The target is a bacterial YubB ferredoxin-like domain-containing protein.

Target sequence: MPNWCLNKLTVEHSDPAMVDRFEQTYNAGKTCNEFIPMPEHIGDEWFDWCVDNWGTKWDIGADIGTDKEERYGLKATRVGNQISCSFDSAWSPPIGLYEKLVELGYNVKASYFEPGMAFCGIYDNGFDNYIEYTNKDMIPVALWNEFDMEHFFSDDEIEA

Starting minibinder sequence: MSPVDEGIQKYREIQAAEGEQAANKYFRKKRMKLQHHFGGAEKPEVQRFVREVLALILAAKQQ

This is the structural model for those sequences.
């Protein structure tokens, strides 16, 4: 089982059809494959291909996550031309997907946190502020609060 | 040359030629590929790759 990266994503597009497209494919759990289709005959090269093209090991969307009984993979929330969603991704945020979405005219903002490999960051329309942290002081307060990160640190790490 | 040594050298080349953002994109992809190749993030080879690249990142920030 991979280490799970926690993600919070907001996408927006001025064309309602593009908003529909993202919403439908996200709620179907096939987001990466919709925008960057995996070749049918990829064979043993599938892992390197997904890393290179999607930026993560598996597809993302609703009902994909660490535990079906948790609320991970909830359906997207849509308000006007904006979609907000929270999802888990394998080992890494799907930066390759985000870059494709920006290329297609989406406004993309995402926060991510991988506690097992101790990194976090914010992706904002092509700018990825990635942080490999070794202690809590390296983490922006906004990310700390957004992911409730104290639950992933020991009492010693909090008090240090 | 080992896959780890290749990765560290490639990181340096990208950092010098294209800057830190491009180099960090490479680092993150290569880290996953090494984790897959060696069978886990905790493997000594993967840990060495991460440690040495983080040292290069730190050195670049001190310039």
């Amino acid at each position: 089982m991979p280490n799970w990266c926690l993600n919070k994503l907001t996408v927006e597009h001025s064309d309602p059809a593009m908003v529909d497209r993202f919403e439908q494919t996200y709620n179907a759990g096939k987001t990466c494959n919709e925008f960057i289709p995996m070749p049918e005959h990829i064979g043993d090269e599938w892992f390197d291909w997904c890393v290179d093209n999607w930026g993560t090991k598996w597809d993302i969307g609703a009902d994909i996550g660490t535990d079906k009984e948790e609320r991970y993979g909830l359906k997207a929330t849509r308000v006007g031309n904006q979609i907000s969603c929270s999802f888990d991704s394998a080992w890494s945020p799907p930066i390759g997907l985000y870059e494709k979405l920006v290329e297609l005219g989406y406004n993309v903002k995402a926060s991510y946190f991988e506690p097992g490999m101790a990194f976090c960051g914010i992706y904002d329309n092509g700018f990825d502020n990635y942080i490999e942290y070794t202690n809590k002081d390296m983490i922006p307060v906004a990310l700390w609060n957004e992911f409730d990160m104290e639950h992933f640190f020991s009492d010693d790490e909090i008090e240090a | 040359m080992s896959p780890v040594d290749e990765g560290i050298q490639k990181y340096r080349e990208i950092q010098a030629a294209e800057g830190e953002q491009a180099a960090n994109k490479y680092f993150r992809k290569k880290r996953m590929k090494l984790q897959h190749h060696f069978g886990g993030a905790e493997k000594p080879e993967v840990q060495r790759f991460v440690r040495e690249v983080l040292a290069l990142i730190l050195a670049a920030k001190q310039q």

All the structures and binding outcomes described here are computed predictions, and none has been measured.

What Arg28Lys produces in the starting design, our first parent, is weaker predicted binding. From the binder's second helix, Arg28 forms a salt bridge with target Asp128 and lies against target Tyr130. Lysine does both, and the binder even picks up contacts elsewhere, so the contacts alone do not explain the loss.

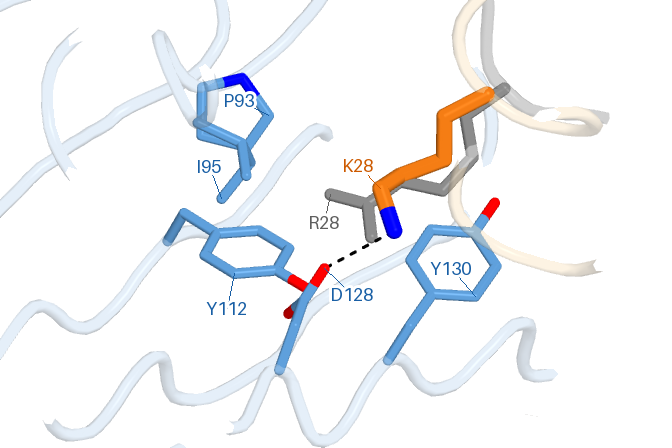
Arg28Lys, with the old side chain in gray, the new one in orange, and target residues, including Asp128 and Tyr130, in blue. These views use one predicted model apiece and draw its polar contacts as dashes; a bond that most other predictions lack is treated as absent in the text.

For the Lys33Leu mutant, computed binding is about level with the parent's. Lys33, also on the second helix, touches target Asp48 and Val51 and pairs with Asp52. Leucine gives up the acidic partners, keeps Val51 and reaches target Phe47, so nonpolar packing may make up for the lost salt bridge. The parent keeps its lysine.

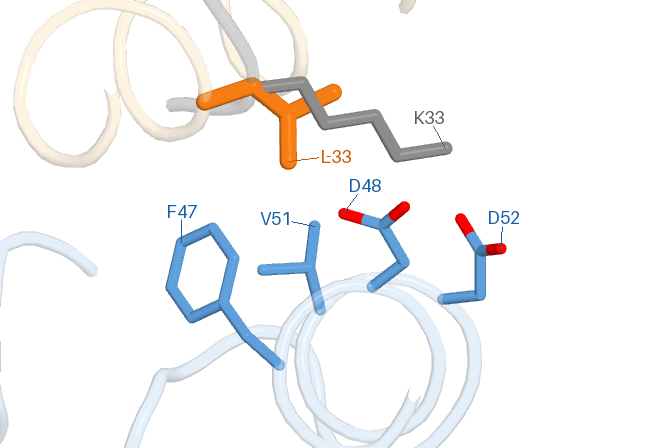
Lys33Leu beside target Phe47, Asp48, Val51 and Asp52.

Arg28Tyr seems to diminish predicted affinity. It removes the charge that pairs with target Asp128 and puts a rigid ring where a flexible chain rests on target Tyr130. The ring may fit poorly, but the mutant cannot be placed reliably enough to say what it touches.

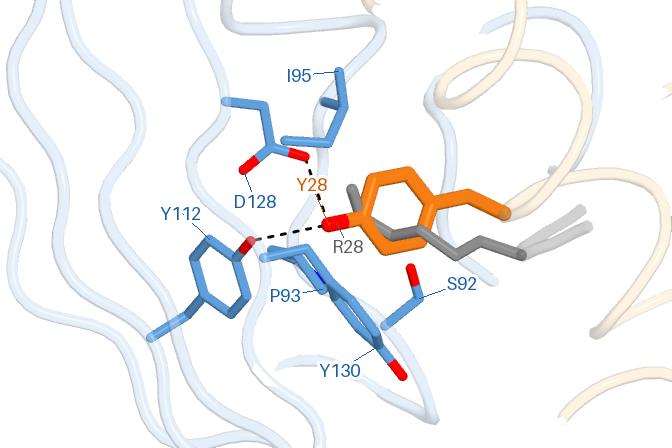
Arg28Tyr among target Pro93, Tyr112, Asp128 and Tyr130.

The Arg28Met mutant behaves in the model as a greatly improved binder. Methionine forfeits the salt bridge to target Asp128, but stays on Tyr130 and gains target Pro93 and Tyr112. Those rings offer a largely nonpolar surface, which probably suits a pliable, uncharged side chain better than a charged one. Nearby, binder Gln21 now meets target Phe127, and binder Asn24 and Phe27 settle against Tyr130. This mutant becomes the parent.

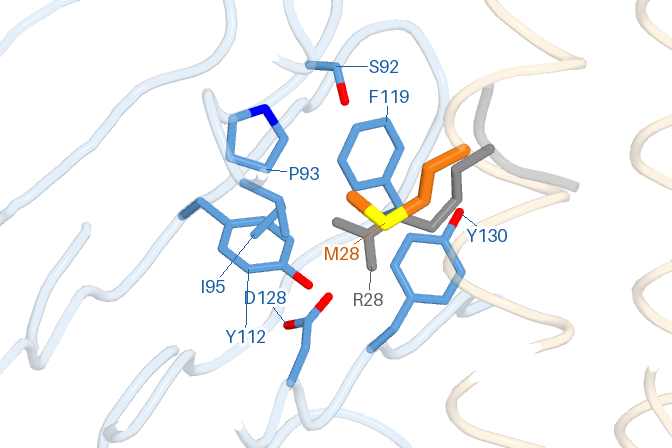
Arg28Met with target Pro93, Tyr112, Asp128 and Tyr130.

According to the prediction, Arg31Leu makes the binder much worse at holding the target. Arg31, a helical turn along from Met28, leans on target Met117, hydrogen-bonds to Tyr130 and forms a salt bridge with Glu132. Leucine is shorter and can supply neither polar interaction. That is the likely cause, although the mutant has no dependable modelled position on the target.

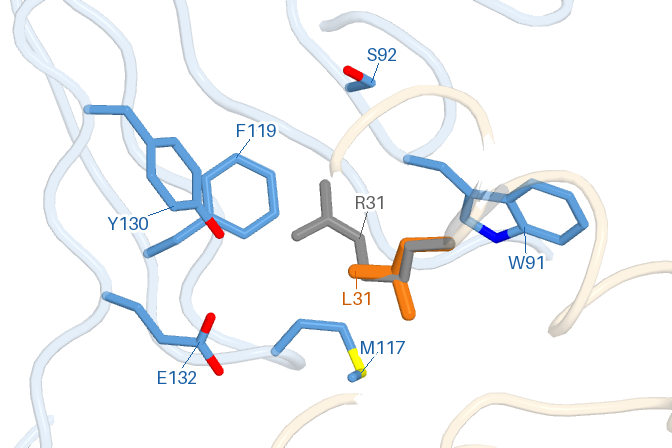
Arg31Leu near target Met117, Phe119, Tyr130 and Glu132.

What Leu54Lys yields is essentially unaltered binding in the model. Leu54 sits on the binder's third helix, against target Glu132. Lysine keeps that contact, adds a salt bridge to the same glutamate and reaches target Thr134. Perhaps the new ion pair only repays the cost of drawing its charges partly out of water. The mutation is not carried forward.

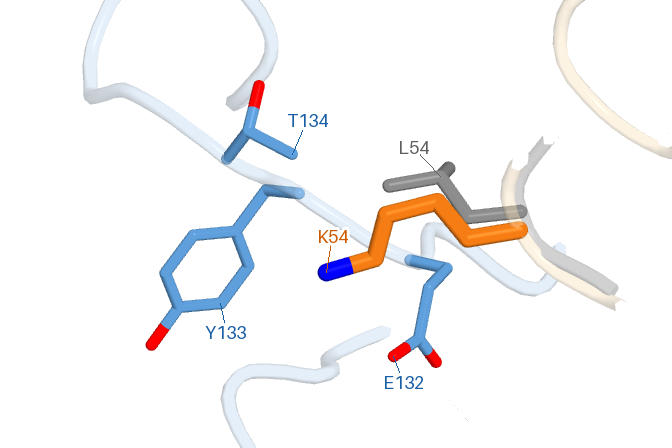
Leu54Lys alongside target Glu132, Tyr133 and Thr134.

With Lys33Ala, the computed result is a large loss of binding relative to the parent. Here Lys33 covers target Val51 and pairs with Asp52, while the alanine mutant's placement is uncertain. Since leucine is tolerated in the starting design, the missing charge is unlikely to be the whole story. The position seems to need enough side chain to pack around Val51.

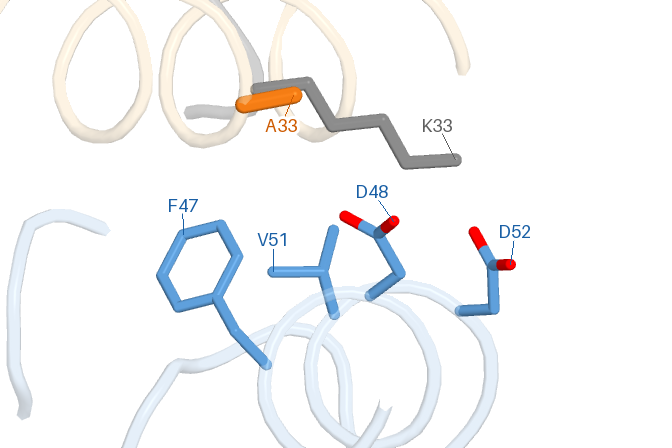
Lys33Ala opposite target Phe47, Asp48, Val51 and Asp52.

Met32Trp appears to cut predicted affinity sharply. Met32, on the second helix, nestles among target Val51, Thr56, Trp91 and Ser92. The model offers no trustworthy arrangement for the mutant, but a site that closely surrounds a slender methionine plausibly has no room for an indole.

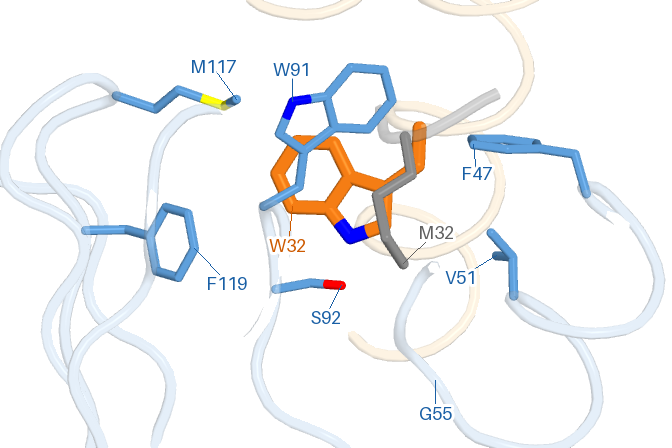
Met32Trp amid target residues including Val51, Trp91 and Ser92.

The Asn24Asp mutant is modelled as a compromised binder. Both side chains lie against target Tyr130 from the second helix, so the contacts show no reason for the drop. The two are almost the same shape, which points to the added negative charge, possibly unwelcome on a stretch of target that also carries Asp128 and Glu132.

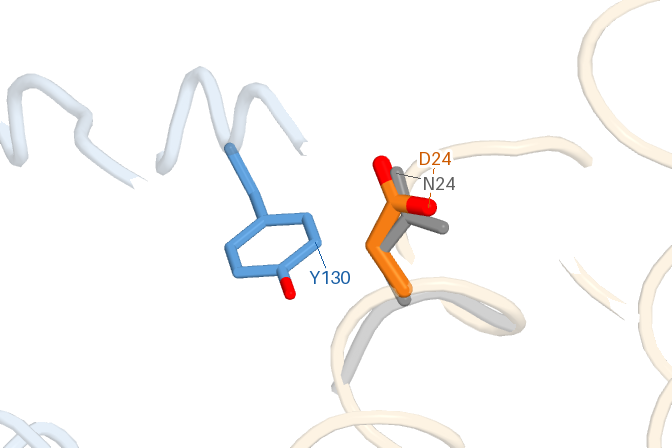
Asn24Asp next to target Tyr130.

By the prediction, Met28Trp leaves the binder far less able to hold the target. Methionine fits against target Pro93, Tyr112 and Tyr130, whereas no convincing complex emerges with tryptophan. Being hydrophobic is apparently not enough here, and the large, rigid ring system probably cannot adapt to that surface.

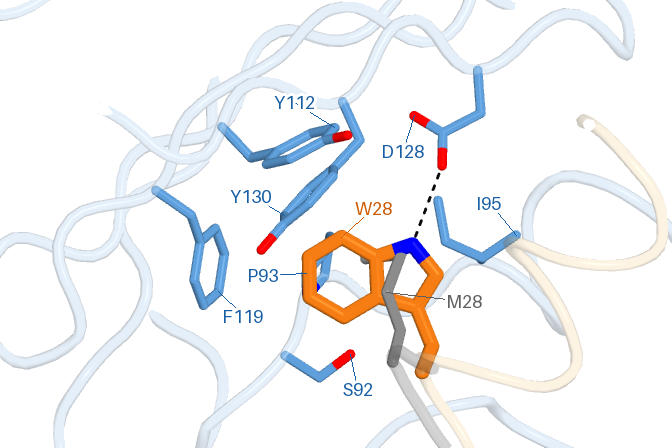
Met28Trp among target Pro93, Tyr112, Phe119 and Tyr130.

What Leu54His gives is predicted binding much like the parent's. Histidine preserves the contact with target Glu132 and extends to Thr134, while binder Lys33 regains target Asp48. As with lysine at position 54, reaching Thr134 brings no evident benefit, and the parent is unchanged.

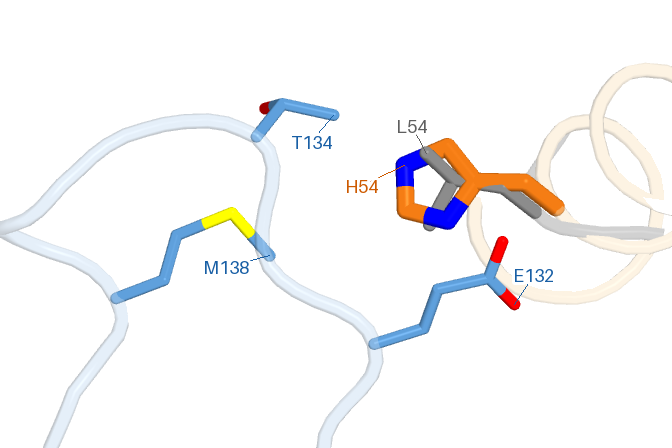
Leu54His with target Glu132, Thr134 and Met138.

For Leu54Arg, the computed result is a gain in binding over the parent. Arginine lies against target Glu132 as leucine does, but adds a salt bridge to it and a hydrogen bond to the backbone of target Met117. Binder Ile57 also comes to rest on Glu132. Lysine makes the salt bridge without any gain, so the advantage may lie in the longer reach and broader hydrogen-bonding head of arginine, or in the accompanying packing. The parent is now Arg28Met/Leu54Arg.

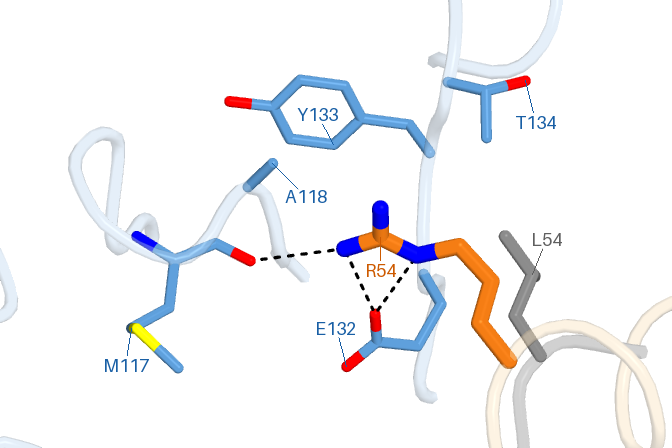
Leu54Arg near target Met117, Ala118, Glu132 and Thr134.

Asn24Leu seems to diminish modelled affinity severely. Leucine retains target Tyr130 and also meets Asp128, putting a nonpolar group beside a charged residue. Farther off, binder Phe27 and Ile57 leave target Glu132, and Arg54 loses its backbone hydrogen bond, suggesting that the binder sits differently. Taken with the aspartate result, this argues for a small, neutral, polar residue at position 24.

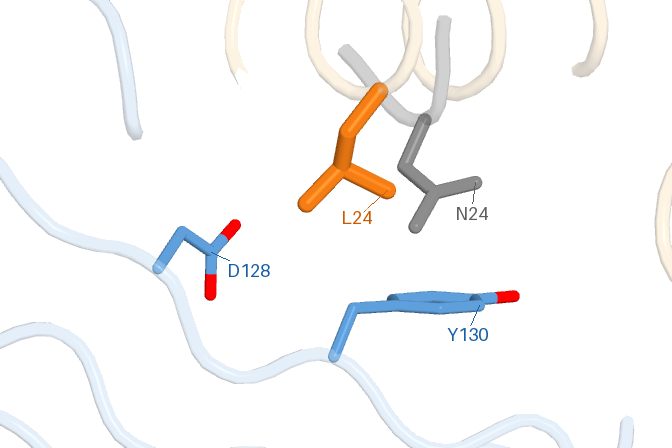
Asn24Leu beside target Asp128 and Tyr130.

The Gln21Lys mutant comes out of the calculation as a much poorer binder. Gln21, early in the second helix, rests on target Phe127 and Asp128 and hydrogen-bonds to the Asp128 backbone. Lysine only grazes target Asp128 and Asn129, and elsewhere binder Lys29 and Ala41 lose their packing against target Asp52 and Met117, respectively. The amide probably secures this end of the helix in a way that a positive charge near an aspartate cannot.

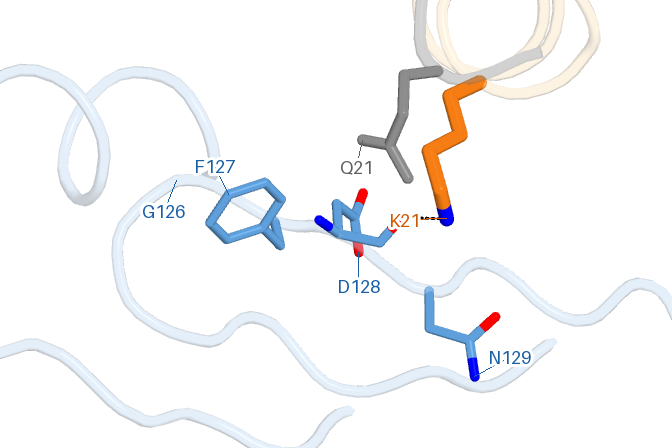
Gln21Lys along target Gly126, Phe127, Asp128 and Asn129.

The prediction is that Met28Tyr greatly loosens the binder's hold on the target. Tyrosine keeps target Tyr130, touches Ile95 and hydrogen-bonds to Tyr112 and Asp128, but loses methionine's packing against Pro93 and Tyr112. The new polar contacts apparently do not repay that loss, consistent with the poor showing of aromatic residues in the earlier mutants at this position.

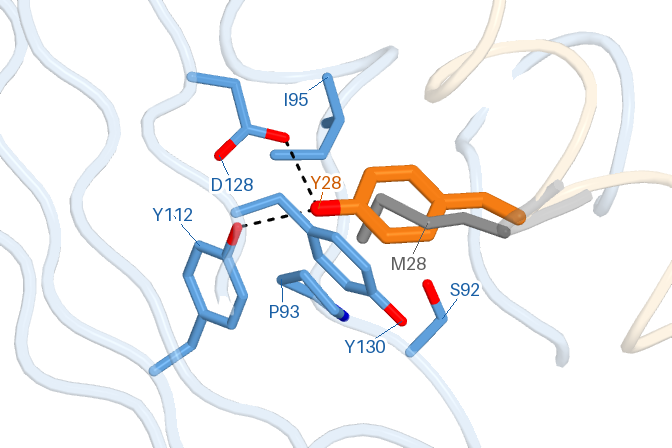
Met28Tyr with target Pro93, Ile95, Tyr112, Asp128 and Tyr130.

What Lys61Arg produces is no real change in predicted binding. Lys61, near the end of the third helix, just brushes target Tyr130, and arginine reaches that residue's backbone with a hydrogen bond. Meanwhile binder Arg54 loses its bond to the backbone of target Met117, so the changes may cancel. The parent retains Lys61.

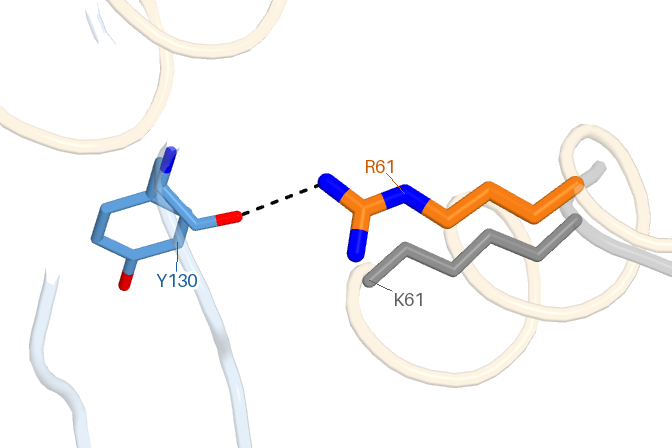
Lys61Arg near target Tyr130.

In the Phe27Asn mutant, modelled binding is on a par with the parent's. Phe27, on the second helix, lies across target Tyr130 and Glu132, and asparagine replaces that packing with a hydrogen bond to Tyr130. Binder Met28 and Arg31 shed some packing, while Gln35 gains contacts with target Trp91 and Met117. It looks like an even trade, and the phenylalanine stays.

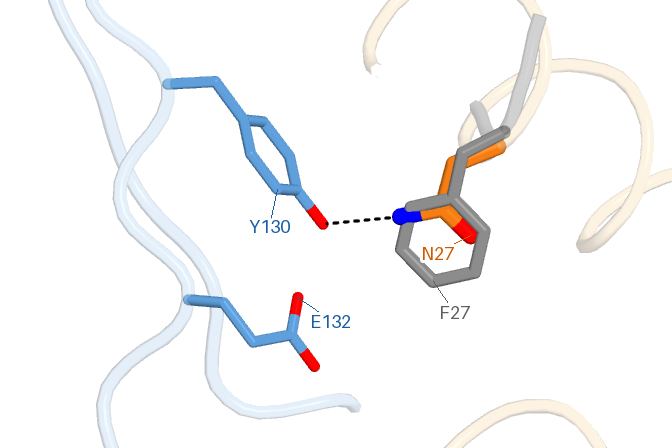
Phe27Asn facing target Tyr130 and Glu132.

Gln35Ile seems to enhance predicted affinity. Gln35, late in the second helix, touches target Trp91, and isoleucine engages both Trp91 and Met117. The neighbors adjust, with binder His36 leaving Trp91 and Ala41, in the following loop, moving from Met117 to Trp91. An indole and a methionine make a greasy patch, which likely prefers a branched hydrocarbon to an amide. The mutation joins the parent.

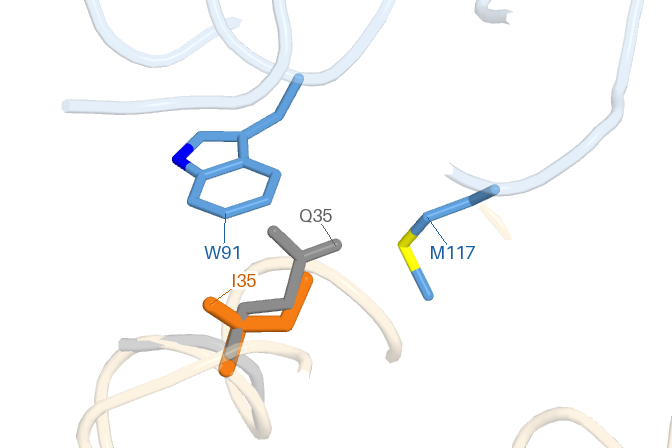
Gln35Ile beside target Trp91 and Met117.

According to the prediction, Lys29Met makes the binder neither better nor worse at holding the target. Lys29, on the second helix, contacts target Val51 and Asp52 and hydrogen-bonds to the Asp52 backbone. Methionine keeps only Val51. Gains elsewhere, including a hydrogen bond from binder Arg54 to the backbone of target Tyr133, may offset the loss. The mutation is not kept.

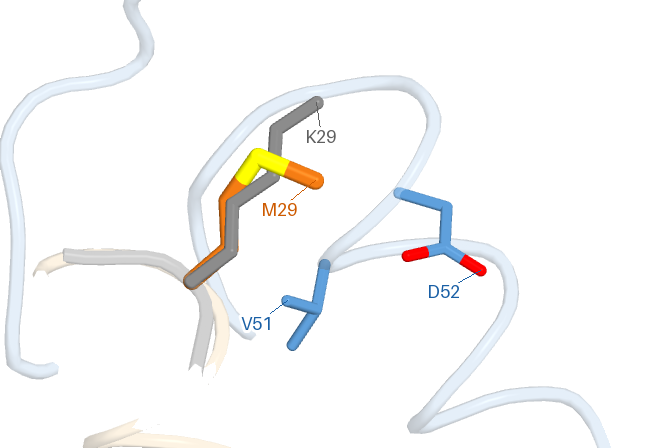
Lys29Met opposite target Val51 and Asp52.

The best design overall is Arg28Met/Gln35Ile/Leu54Arg, which is predicted to bind far better than the starting design and has a confidently modelled interface.

Final sequence: MSPVDEGIQKYREIQAAEGEQAANKYFMKKRMKLIHHFGGAEKPEVQRFVREVRALILAAKQQ

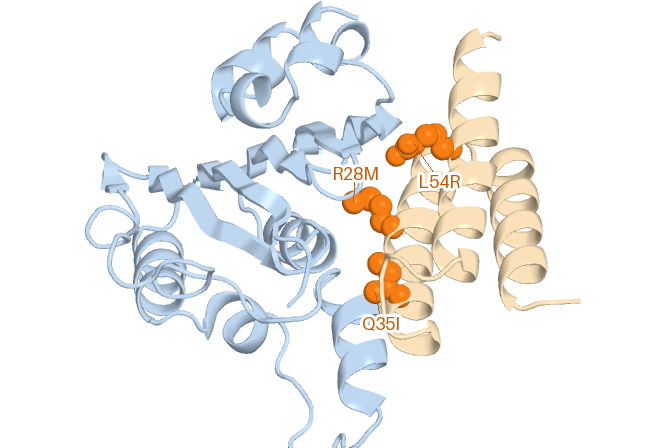
The whole final complex, with the target in pale blue, the binder in pale orange, and the side chains introduced by Arg28Met/Gln35Ile/Leu54Arg as orange spheres.

What the predictions favor against this target is a binder whose second helix presents nonpolar side chains of the right size, flanked by specific polar ones. Binder position 28 does best with a flexible methionine against target Pro93, Tyr112 and Tyr130. Methionine also suits position 32, among target Val51, Thr56, Trp91 and Ser92, and position 35 prefers isoleucine to glutamine over target Trp91 and Met117. Position 33 appears to need enough length to cover target Val51, whether from lysine or leucine.

Among the polar positions, the models favor glutamine at 21 for the target backbone around Gly126 and Asp128, asparagine at 24 against target Tyr130, and arginines at 31 and, from the third helix, 54, both pairing with target Glu132. Binder positions 27, 29 and 61 each tolerate the one substitution tried. The changes predicted to hurt are aromatic residues or positive charge at 28, tryptophan at 32, alanine at 33, leucine at 31, lysine at 21, and aspartate or leucine at 24. An extra salt bridge or hydrogen bond does not by itself promise better predicted binding, and around target Pro93 a well-fitted nonpolar side chain seems to be worth more than either.